Designing a minibinder against ketopantoate reductase

The target is ketopantoate reductase (PanE/ApbA) from Sulfobacillus thermosulfidooxidans, an enzyme of pantothenate biosynthesis. The sequence used here may cover just one domain. The binding site is a largely hydrophobic surface of helices and strands, with polar groups in the adjoining loops.

Target sequence: MRIAVRGAGSIGTIVGAYLSAHGVDVELITRNQAQVDALNQFGARITEAIRTVPVPALPPDHMSGTYDLVLLLTKQLRNREVLTHLLGYLGAQTIVCSLQNGIPEAEVAAIVGPQCVIGGSIEFGATGTKPGVSRLTTSLEHLRQYAFQIGE

Starting design, a 67-residue helical minibinder: QNLRYFKAYIFITVAEALLTGKVDEEKIRKKFEKYGMEELAEEFIEFLKSKDSELFKKFEKDLKKYL

Predicted structure:
């Protein structure tokens, strides 16, 4: 399966890196060229893991083909532009998993179609300290129950 | 059954297990049973515990037979 993480802030980088490290076919999509360059040159660095993880990153205009799953992690800003552009990369079986904070699944569904959208939430925090470097801000104790929730 | 949801559930569960370091085997078995795929649950759990990418490739191949 071919996966896109649309939004490579600190949370998206952690999610994409862990998936990539374990043989999942994933790429990170961000307009932040400094992030793209750092991820491709050095890999994703997750401070708690004290290691780097290879994960491909690209700007949105370098996307090609179709994806089986898109994890939508961009912030609210420019959401219509992001989703309209994304339409060109959705196949008949593509699922868009909306993990954006404060953005209703219905707004995503209005642009990409309700039949391909799944809503969810991120239950942990992270921060980017510099390009390609992310730090988990939620304690391990708080993560013991949930890191994600998704709806049927 | 919503098989599209189940595909997303698999990848979210991979990300969660790797991030938290925990595998809730009973929850996973129940979810796979709900989708008529209980035979794949142990294969998926084995991957999550070992983190062996070859086991994930095998699991993906076997999953395609149900989709």
């Amino acid at each position: 399966m071919r996966i896109a993480v649309r939004g490579a802030g600190s949370i998206g980088t952690i999610v994409g890196a862990y998936l990539s490290a374990h043989g999942v076919d994933v790429e990170l999509i961000t307009r932040n060229q400094a992030q793209v360059d750092a991820l491709n040159q050095f890999g994703a660095r997750i401070t708690e893991a004290i290691r780097t993880v290879p994960v491909p990153a690209l700007p949105p205009d370098h996307m090609s083909g179709t994806y089986d799953l898109v994890l939508l992690l961009t912030k609210q800003l420019r959401n219509r532009e992001v989703l309209t552009h994304l339409l060109g990369y959705l196949g008949a079986q593509t699922i868009v998993c909306s993990l954006q904070n404060g953005i209703p699944e219905a707004e995503v569904a209005a642009i990409v179609g309700p039949q391909c959208v799944i809503g969810g939430s991120i239950e942990f925090g992270a921060t980017g300290t510099k390009p390609g470097v992310s730090r988990l801000t939620t304690s391990l104790e708080h993560l013991r129950q949930y890191a994600f929730q998704i709806g049927e | 059954q919503n098989l599209r949801y189940f595909k997303a559930y698999i990848f979210i569960t991979v990300a969660e297990a790797l991030l938290t370091g925990k595998v809730d085997e009973e929850k996973i078995r129940k979810k796979f049973e709900k989708y008529g795929m209980e035979e794949l649950a142990e294969e998926f759990i084995e991957f999550l515990k070992s983190k062996d990418s070859e086991l994930f490739k095998k699991f993906e191949k076997d999953l395609k037979k149900y989709l």

Nothing here rests on binding measurements, as every structure and outcome is a computed prediction.

At the start, the binder's first helix supplies most of the interface. Its Phe11 lies against target Met1, Ile3, Val24 and Leu69, and its Ala15, Leu18 and Leu19 cover the area around target Tyr18 and Leu19. The second helix makes salt bridges to target Glu152. Each variant is built on the current lead, initially the starting design, and compared with it. All substitutions are in the binder.

1. Methionine in place of Arg4, early in the first helix, ranks about the same as the starting design. Arginine hydrogen-bonds to the backbone of target Ala92 and Gln115 and rests against Ile95. Methionine gives up those bonds but lies against target Ile95, Gln115, Cys116 and Ile118, so nonpolar contact may make up the difference. The substitution is not kept.

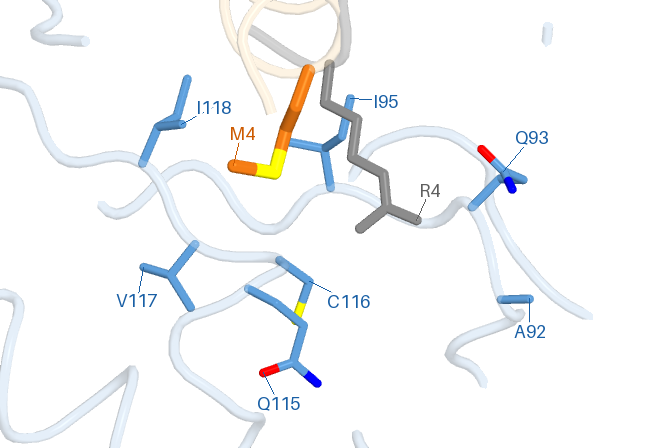
Methionine (orange) in place of binder Arg4 (gray), with target residues including Ala92, Ile95 and Gln115 in blue. Each close-up shows one of several predicted models, with close polar atoms joined by dashes; only those that persist from model to model count as bonds in the text.

2. Arginine in place of Glu60, in the fourth helix, ranks worse. Glutamate hydrogen-bonds to the backbone of target Met1, whereas arginine only grazes that residue. Exchanging a negative hydrogen-bond acceptor for a positive donor plausibly accounts for the loss, despite a new contact between binder Glu16 and target Tyr146. Glu60 stays.

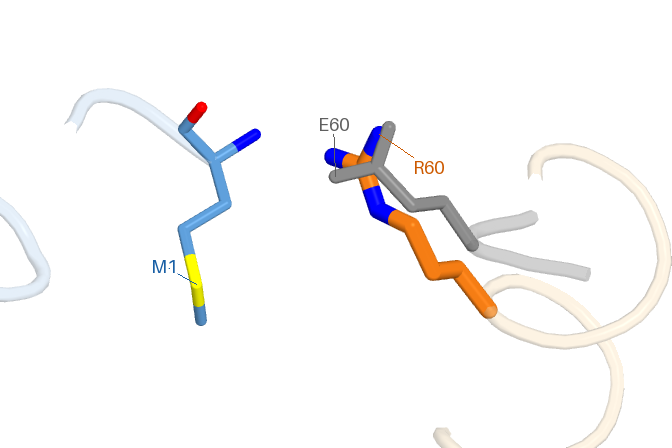
Arginine in place of binder Glu60, with target Met1.

3. Tryptophan in place of both Tyr5 and Ala15, in the first helix, gives a predicted loss. Trp5 keeps tyrosine's contacts with target Ile118, Gly151 and Glu152 but loses Ile150. Where alanine meets target Leu19 and Phe148, Trp15 also reaches Phe124, Ala147 and Val15, hydrogen-bonding to the valine's backbone. Binder Glu16, however, loses its hold on target Phe148. The large ring may crowd its neighbor, though either substitution could be responsible, and both are dropped.

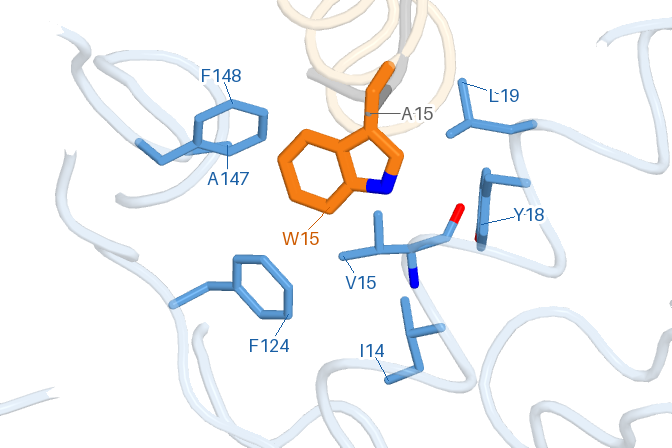
Tryptophan in place of binder Ala15, with target Val15, Leu19, Phe124 and Phe148.

4. Methionine in place of both Val14 (first helix) and Lys27 (second helix) leaves the ranking essentially unchanged. The longer Met14 keeps valine's contact with target Leu19 and extends to Val24, while binder Ala8 settles against target Ile118. Position 27 has no lasting target contact with either side chain. The added contacts bring no evident benefit, and the current lead stands.

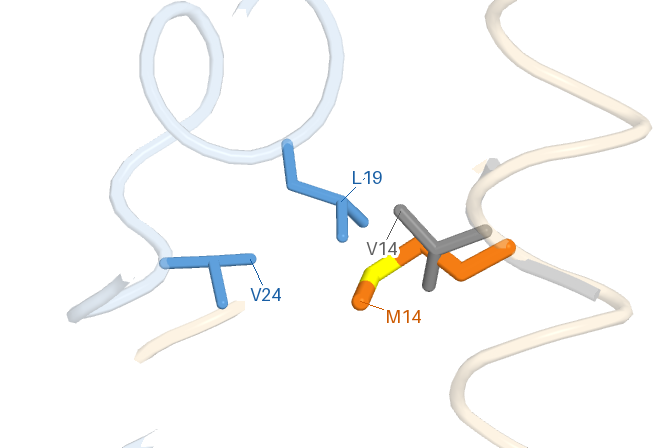
Methionine in place of binder Val14, with target Leu19 and Val24.

5. With glycine in place of Ala8 (first helix) and aspartate in place of Glu60, the variant ranks worse. Alanine lightly brushes target Leu69, Ile95, Ile118 and Ile150, and glycine only the last two. Aspartate preserves the hydrogen bond to target Met1, but binder Ala15 loses contact with target Leu19. Glycine may loosen the helix, although its effect cannot be separated from that of the shorter acid. Neither is kept.

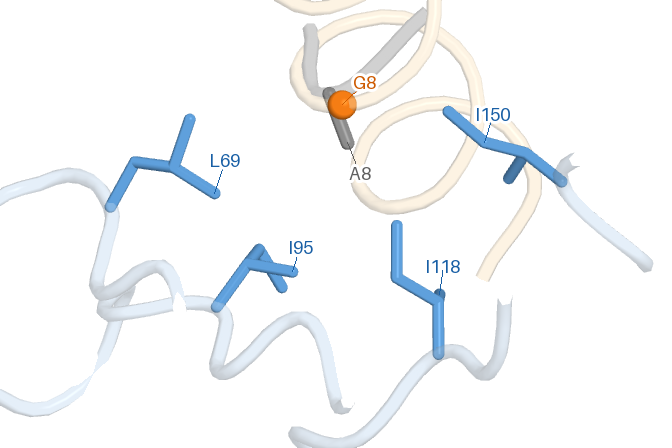
Glycine in place of binder Ala8, with target Leu69, Ile95, Ile118 and Ile150.

6. Glutamine in place of Lys57, in the fourth helix, makes no appreciable difference. Neither side chain engages the target steadily, which probably explains the tolerance. New contacts elsewhere, from binder Glu16 to target Tyr146 and binder Glu60 to target Met1, do not shift the ranking, so Lys57 remains.

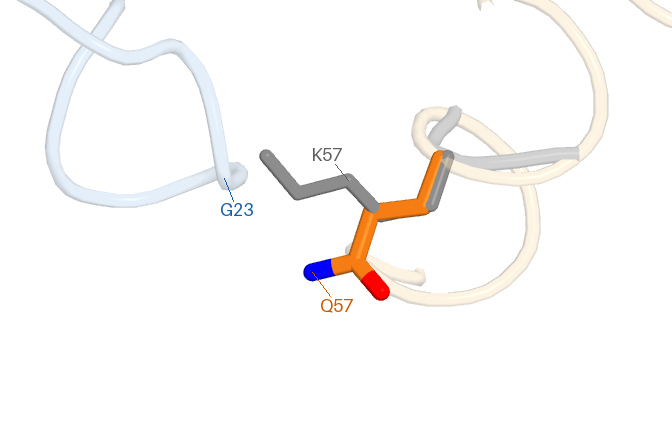
Glutamine in place of binder Lys57, with target Gly23.

7. Phenylalanine in place of Leu18 and isoleucine in place of Leu19, late in the first helix, bring a predicted gain. Phe18 meets target Tyr18 and His22, as leucine does, but offers these rings an aromatic partner. Ile19 keeps target Tyr18 and Phe124 and trades Leu136 for Ile14 and Phe148. Binder Glu16 also picks up target Tyr146. Ring contacts, a closer fit of the branched isoleucine, or both may be helping. This variant becomes the current lead.

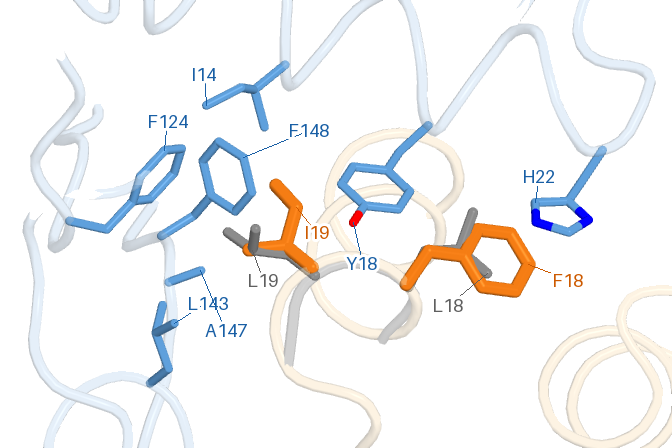
Phenylalanine in place of binder Leu18 and isoleucine in place of binder Leu19, with target Ile14, Tyr18, His22, Phe124 and Phe148.

8. Glutamine in place of Arg4 ranks level with the current lead. It still touches target Ile95 but loses the contact with Gln93 and the backbone hydrogen bonds to Ala92 and Gln115. Those bonds seem to contribute little, perhaps because water can satisfy the same groups. Arg4 is retained.

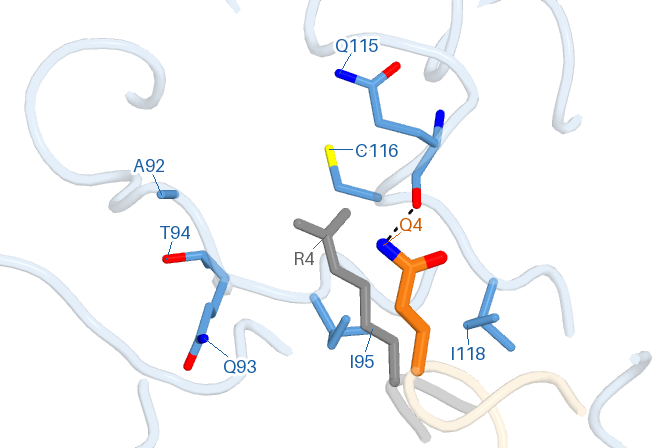
Glutamine in place of binder Arg4, with target Ala92, Gln93, Ile95 and Gln115.

9. Lysine in place of Tyr5, with arginine in place of Tyr35 in the second helix, yields neither a predicted gain nor a loss. Lys5 leaves tyrosine's patch around target Ile118 and Ile150 to touch Ile95 and hydrogen-bond to the backbone of Val117. Position 35 loses its hydrogen bond to target Glu152. Neighbors may compensate: binder Lys7 bonds to the backbone of target Asp68 and Gln93, and binder Tyr9 covers target Ile150. The pair is not adopted.

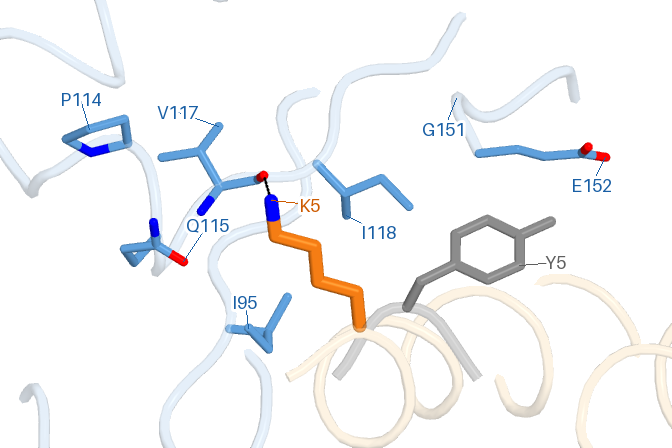
Lysine in place of binder Tyr5, with target Ile95, Val117, Ile118 and Glu152.

10. Methionine in place of Arg4, now alongside Phe18 and Ile19, again ranks about the same. Arginine's backbone hydrogen bonds give way to contacts with target Ile95, Gln115 and Cys116, and binder Lys7 also reaches Ile95. The trade appears as even as in variant 1, and the current lead is unchanged.

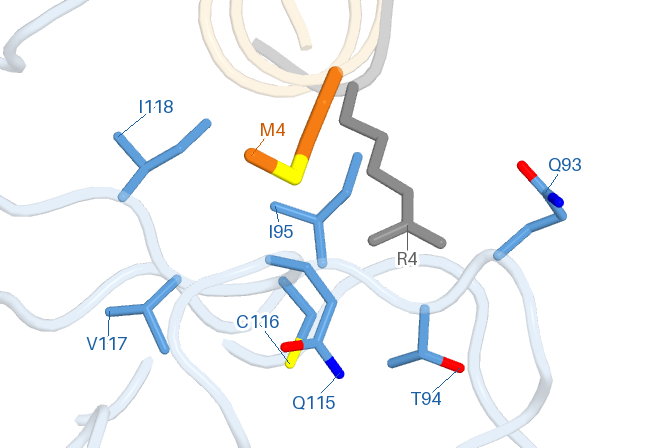
Methionine in place of binder Arg4, with target Ile95, Gln115 and Cys116.

11. Histidine in place of Lys7 (first helix) and serine in place of Lys51 (the loop after the third helix) produce a predicted loss. Histidine keeps lysine's contact with target Met1. Serine hydrogen-bonds to target His22, which Lys51 simply leans against, and binder Arg4 gains a bond to target Gln93. These contacts do not explain the result, and both substitutions are discarded.

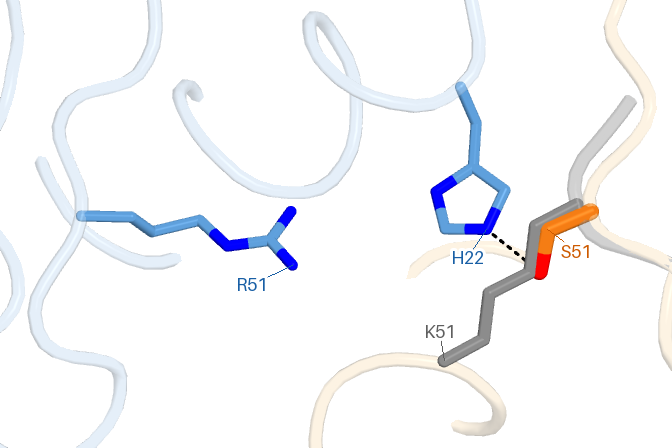
Serine in place of binder Lys51, with target His22 and Arg51.

12. A variant with glutamine in place of Ile19 and glycine in place of Lys51 ranks worse. Gln19 retains target Tyr18 and Phe124 but loses Ile14 and Phe148, and binder Phe18 parts from target Tyr18. Glycine, lacking lysine's side chain, hardly reaches target His22. A polar amide may suit the hydrophobic patch poorly, though this pair alone cannot establish the cause. The current lead stands.

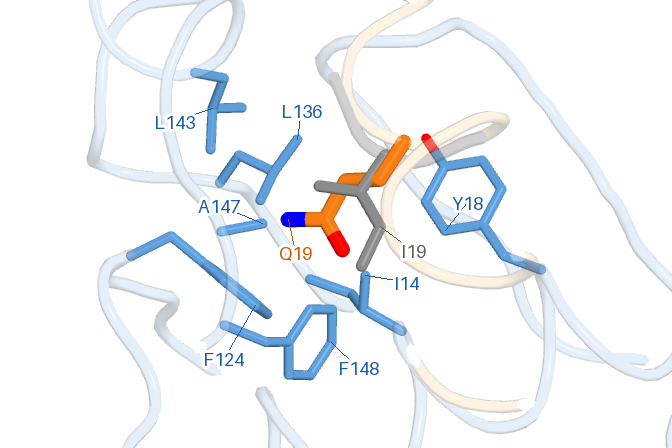
Glutamine in place of binder Ile19, with target Ile14, Tyr18, Phe124 and Phe148.

13. Glycine in place of Lys51, by itself, ranks better. The contact with target His22 all but disappears, so added contact cannot be the reason. Glycine may relieve crowding or let the loop turn more easily. The result also points to Gln19 as the likely liability in variant 12. Gly51 joins Phe18 and Ile19 in the current lead.

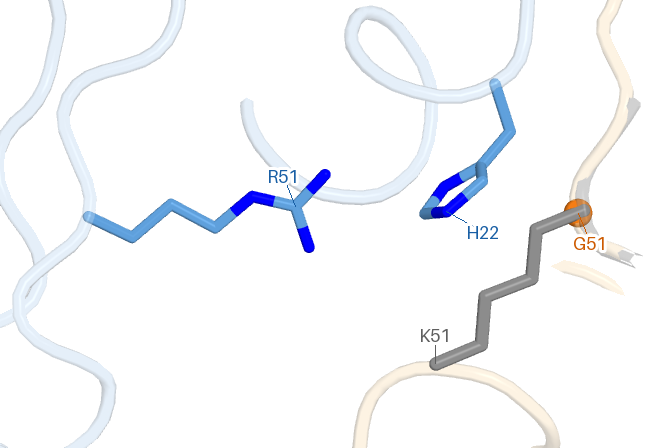
Glycine in place of binder Lys51, with target His22 and Arg51.

14. Phenylalanine in place of Gly51 causes a large predicted loss. The ring restores close contact with target His22, and binder Ile19 gains target Leu143, but binder Phe56 loses target Gly23. Glycine, lysine and phenylalanine rank in that order as single substitutions, suggesting that this loop needs room or backbone freedom more than contact. Gly51 stays.

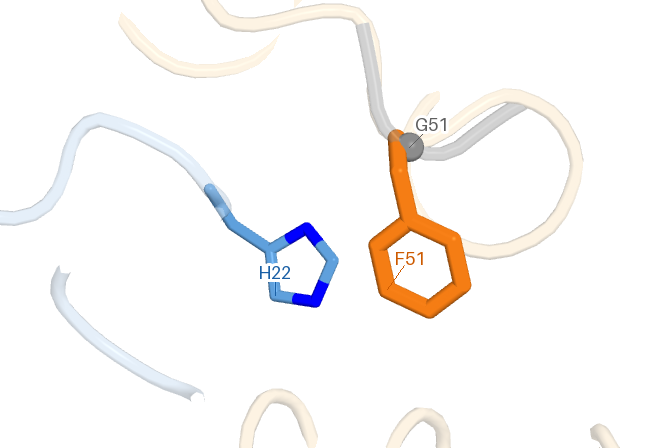
Phenylalanine in place of binder Gly51, with target His22.

15. Alanine in place of Arg4 has no clear effect on the ranking. Even this short side chain touches target Ile95, and binder Ala8 gains contact with target Ile118. The backbone hydrogen bonds to target Ala92 and Gln115 once more look dispensable, but alanine offers no advantage and is not kept.

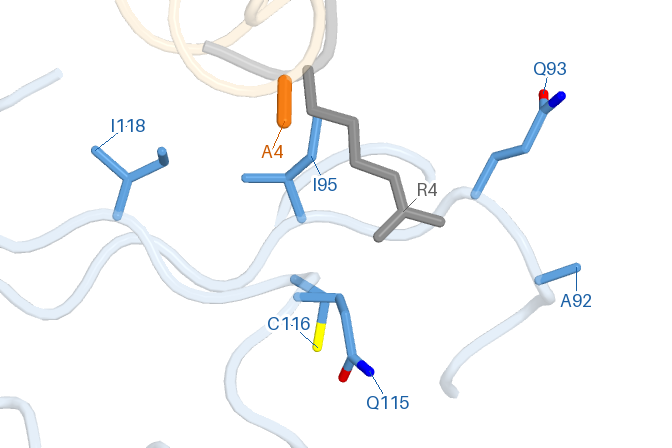
Alanine in place of binder Arg4, with target Ala92, Ile95, Gln115 and Ile118.

16. Asparagine in place of Arg4 and isoleucine in place of Thr20, at opposite ends of the first helix, rank on a par with the current lead. Asn4 keeps only target Ile95, while Ile20 extends threonine's contact with target Leu143 to Tyr146 and Ala147. Binder Lys7 and Ala8 gain target Ile95 and Ile118 respectively, and binder Phe56 loses target Gly23. These changes may be minor or may cancel, and neither substitution is carried forward.

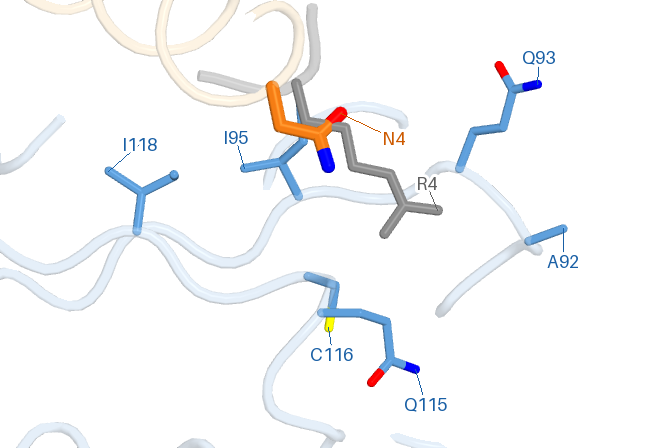
Asparagine in place of binder Arg4, with target Ala92, Ile95 and Gln115.

17. Isoleucine in place of Val14 and lysine in place of Glu16, both in the first helix, give a predicted gain. Ile14 adds target Val24 to valine's contact with Leu19. Lys16 stays against target Phe148 but lacks glutamate's backbone hydrogen bonds to it and to Ala147. Contacts shift along the helix: binder Lys7, Ala8 and Ile12 gain target Ile95, Ile118 and Leu99 respectively, binder Ile12 and Ala15 leave target Phe148, and binder Ile19 leaves target Phe124. Methionine also reaches Val24 in variant 4 without a gain, so a reseating of the helix may matter more than that contact. Neither substitution can be credited alone, and both enter the current lead.

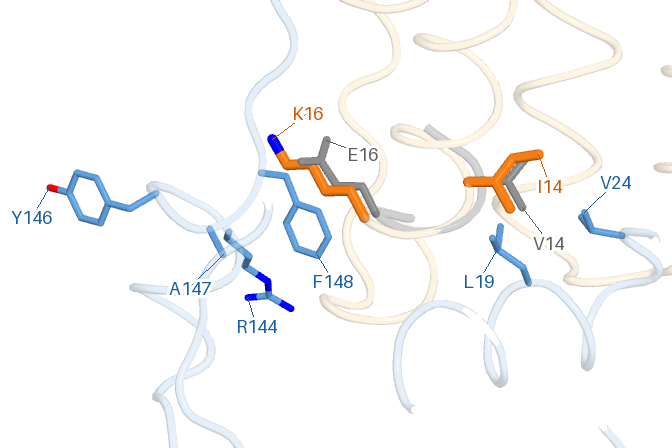
Isoleucine in place of binder Val14 and lysine in place of binder Glu16, with target Leu19, Val24, Ala147 and Phe148.

18. Glutamate in place of Arg4, with serine in place of Gly21 in the loop after the first helix, leaves the ranking much as it is. Glu4 keeps target Ile95 without arginine's hydrogen bonds. The backbone of Ser21 hydrogen-bonds to target Arg144, which glycine only skims. Together, the reversed charge and the new bond show no net effect, and the pair is not kept.

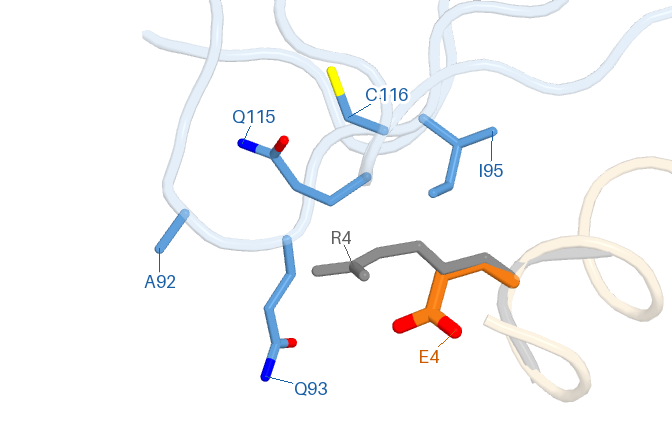
Glutamate in place of binder Arg4, with target Ala92, Ile95 and Gln115.

The best design overall is variant 17, which differs from the start by carrying Ile14, Lys16, Phe18, Ile19 and Gly51. It ranks far better than the starting design, and its interface is predicted with confidence.

Final sequence: QNLRYFKAYIFITIAKAFITGKVDEEKIRKKFEKYGMEELAEEFIEFLKSGDSELFKKFEKDLKKYL

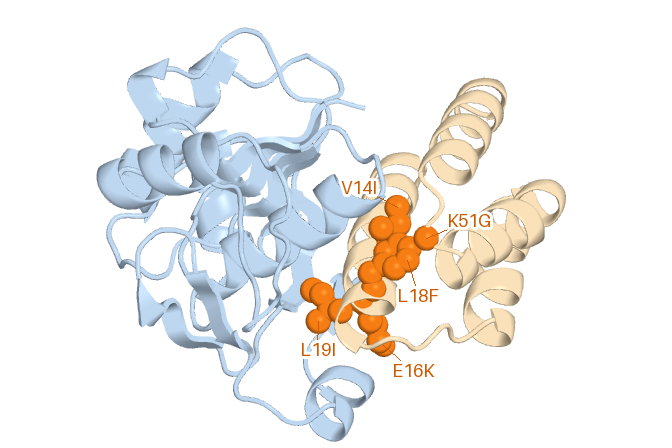
The final complex, with the target in pale blue, the binder in pale orange and the side chains that differ from the start as orange spheres.

For this target, the predictions favor a helix with a broad hydrophobic face. Binder Phe11, never varied, covers target Met1, Ile3, Val24 and Leu69, and binder Ile12 meets target Leu99. An aromatic residue at position 18, facing target Tyr18 and His22, is favored together with a branched nonpolar one at 19, which finally sits among target Ile14, Val15, Tyr18, Leu143 and Phe148. Isoleucine at 14 and lysine at 16 are likewise supported as a pair.

Beyond that helix, the predictions favor glycine at loop position 51 and glutamate at 60, where it bonds to the backbone of target Met1. Binder Lys31 and Lys34 keep their salt bridges to target Glu152, though their worth is untested. Position 4 accepts small, nonpolar, polar and oppositely charged side chains, all of which touch target Ile95.

The clearest things to avoid are a bulky ring at 51, arginine at 60 and probably a polar residue at 19. Glycine at 8 and tryptophan at 15 are suspect, although each appears only alongside another substitution. Extra contacts and hydrogen bonds do not reliably improve predicted binding here, and the fit of the helix and loop as a whole appears to count for more.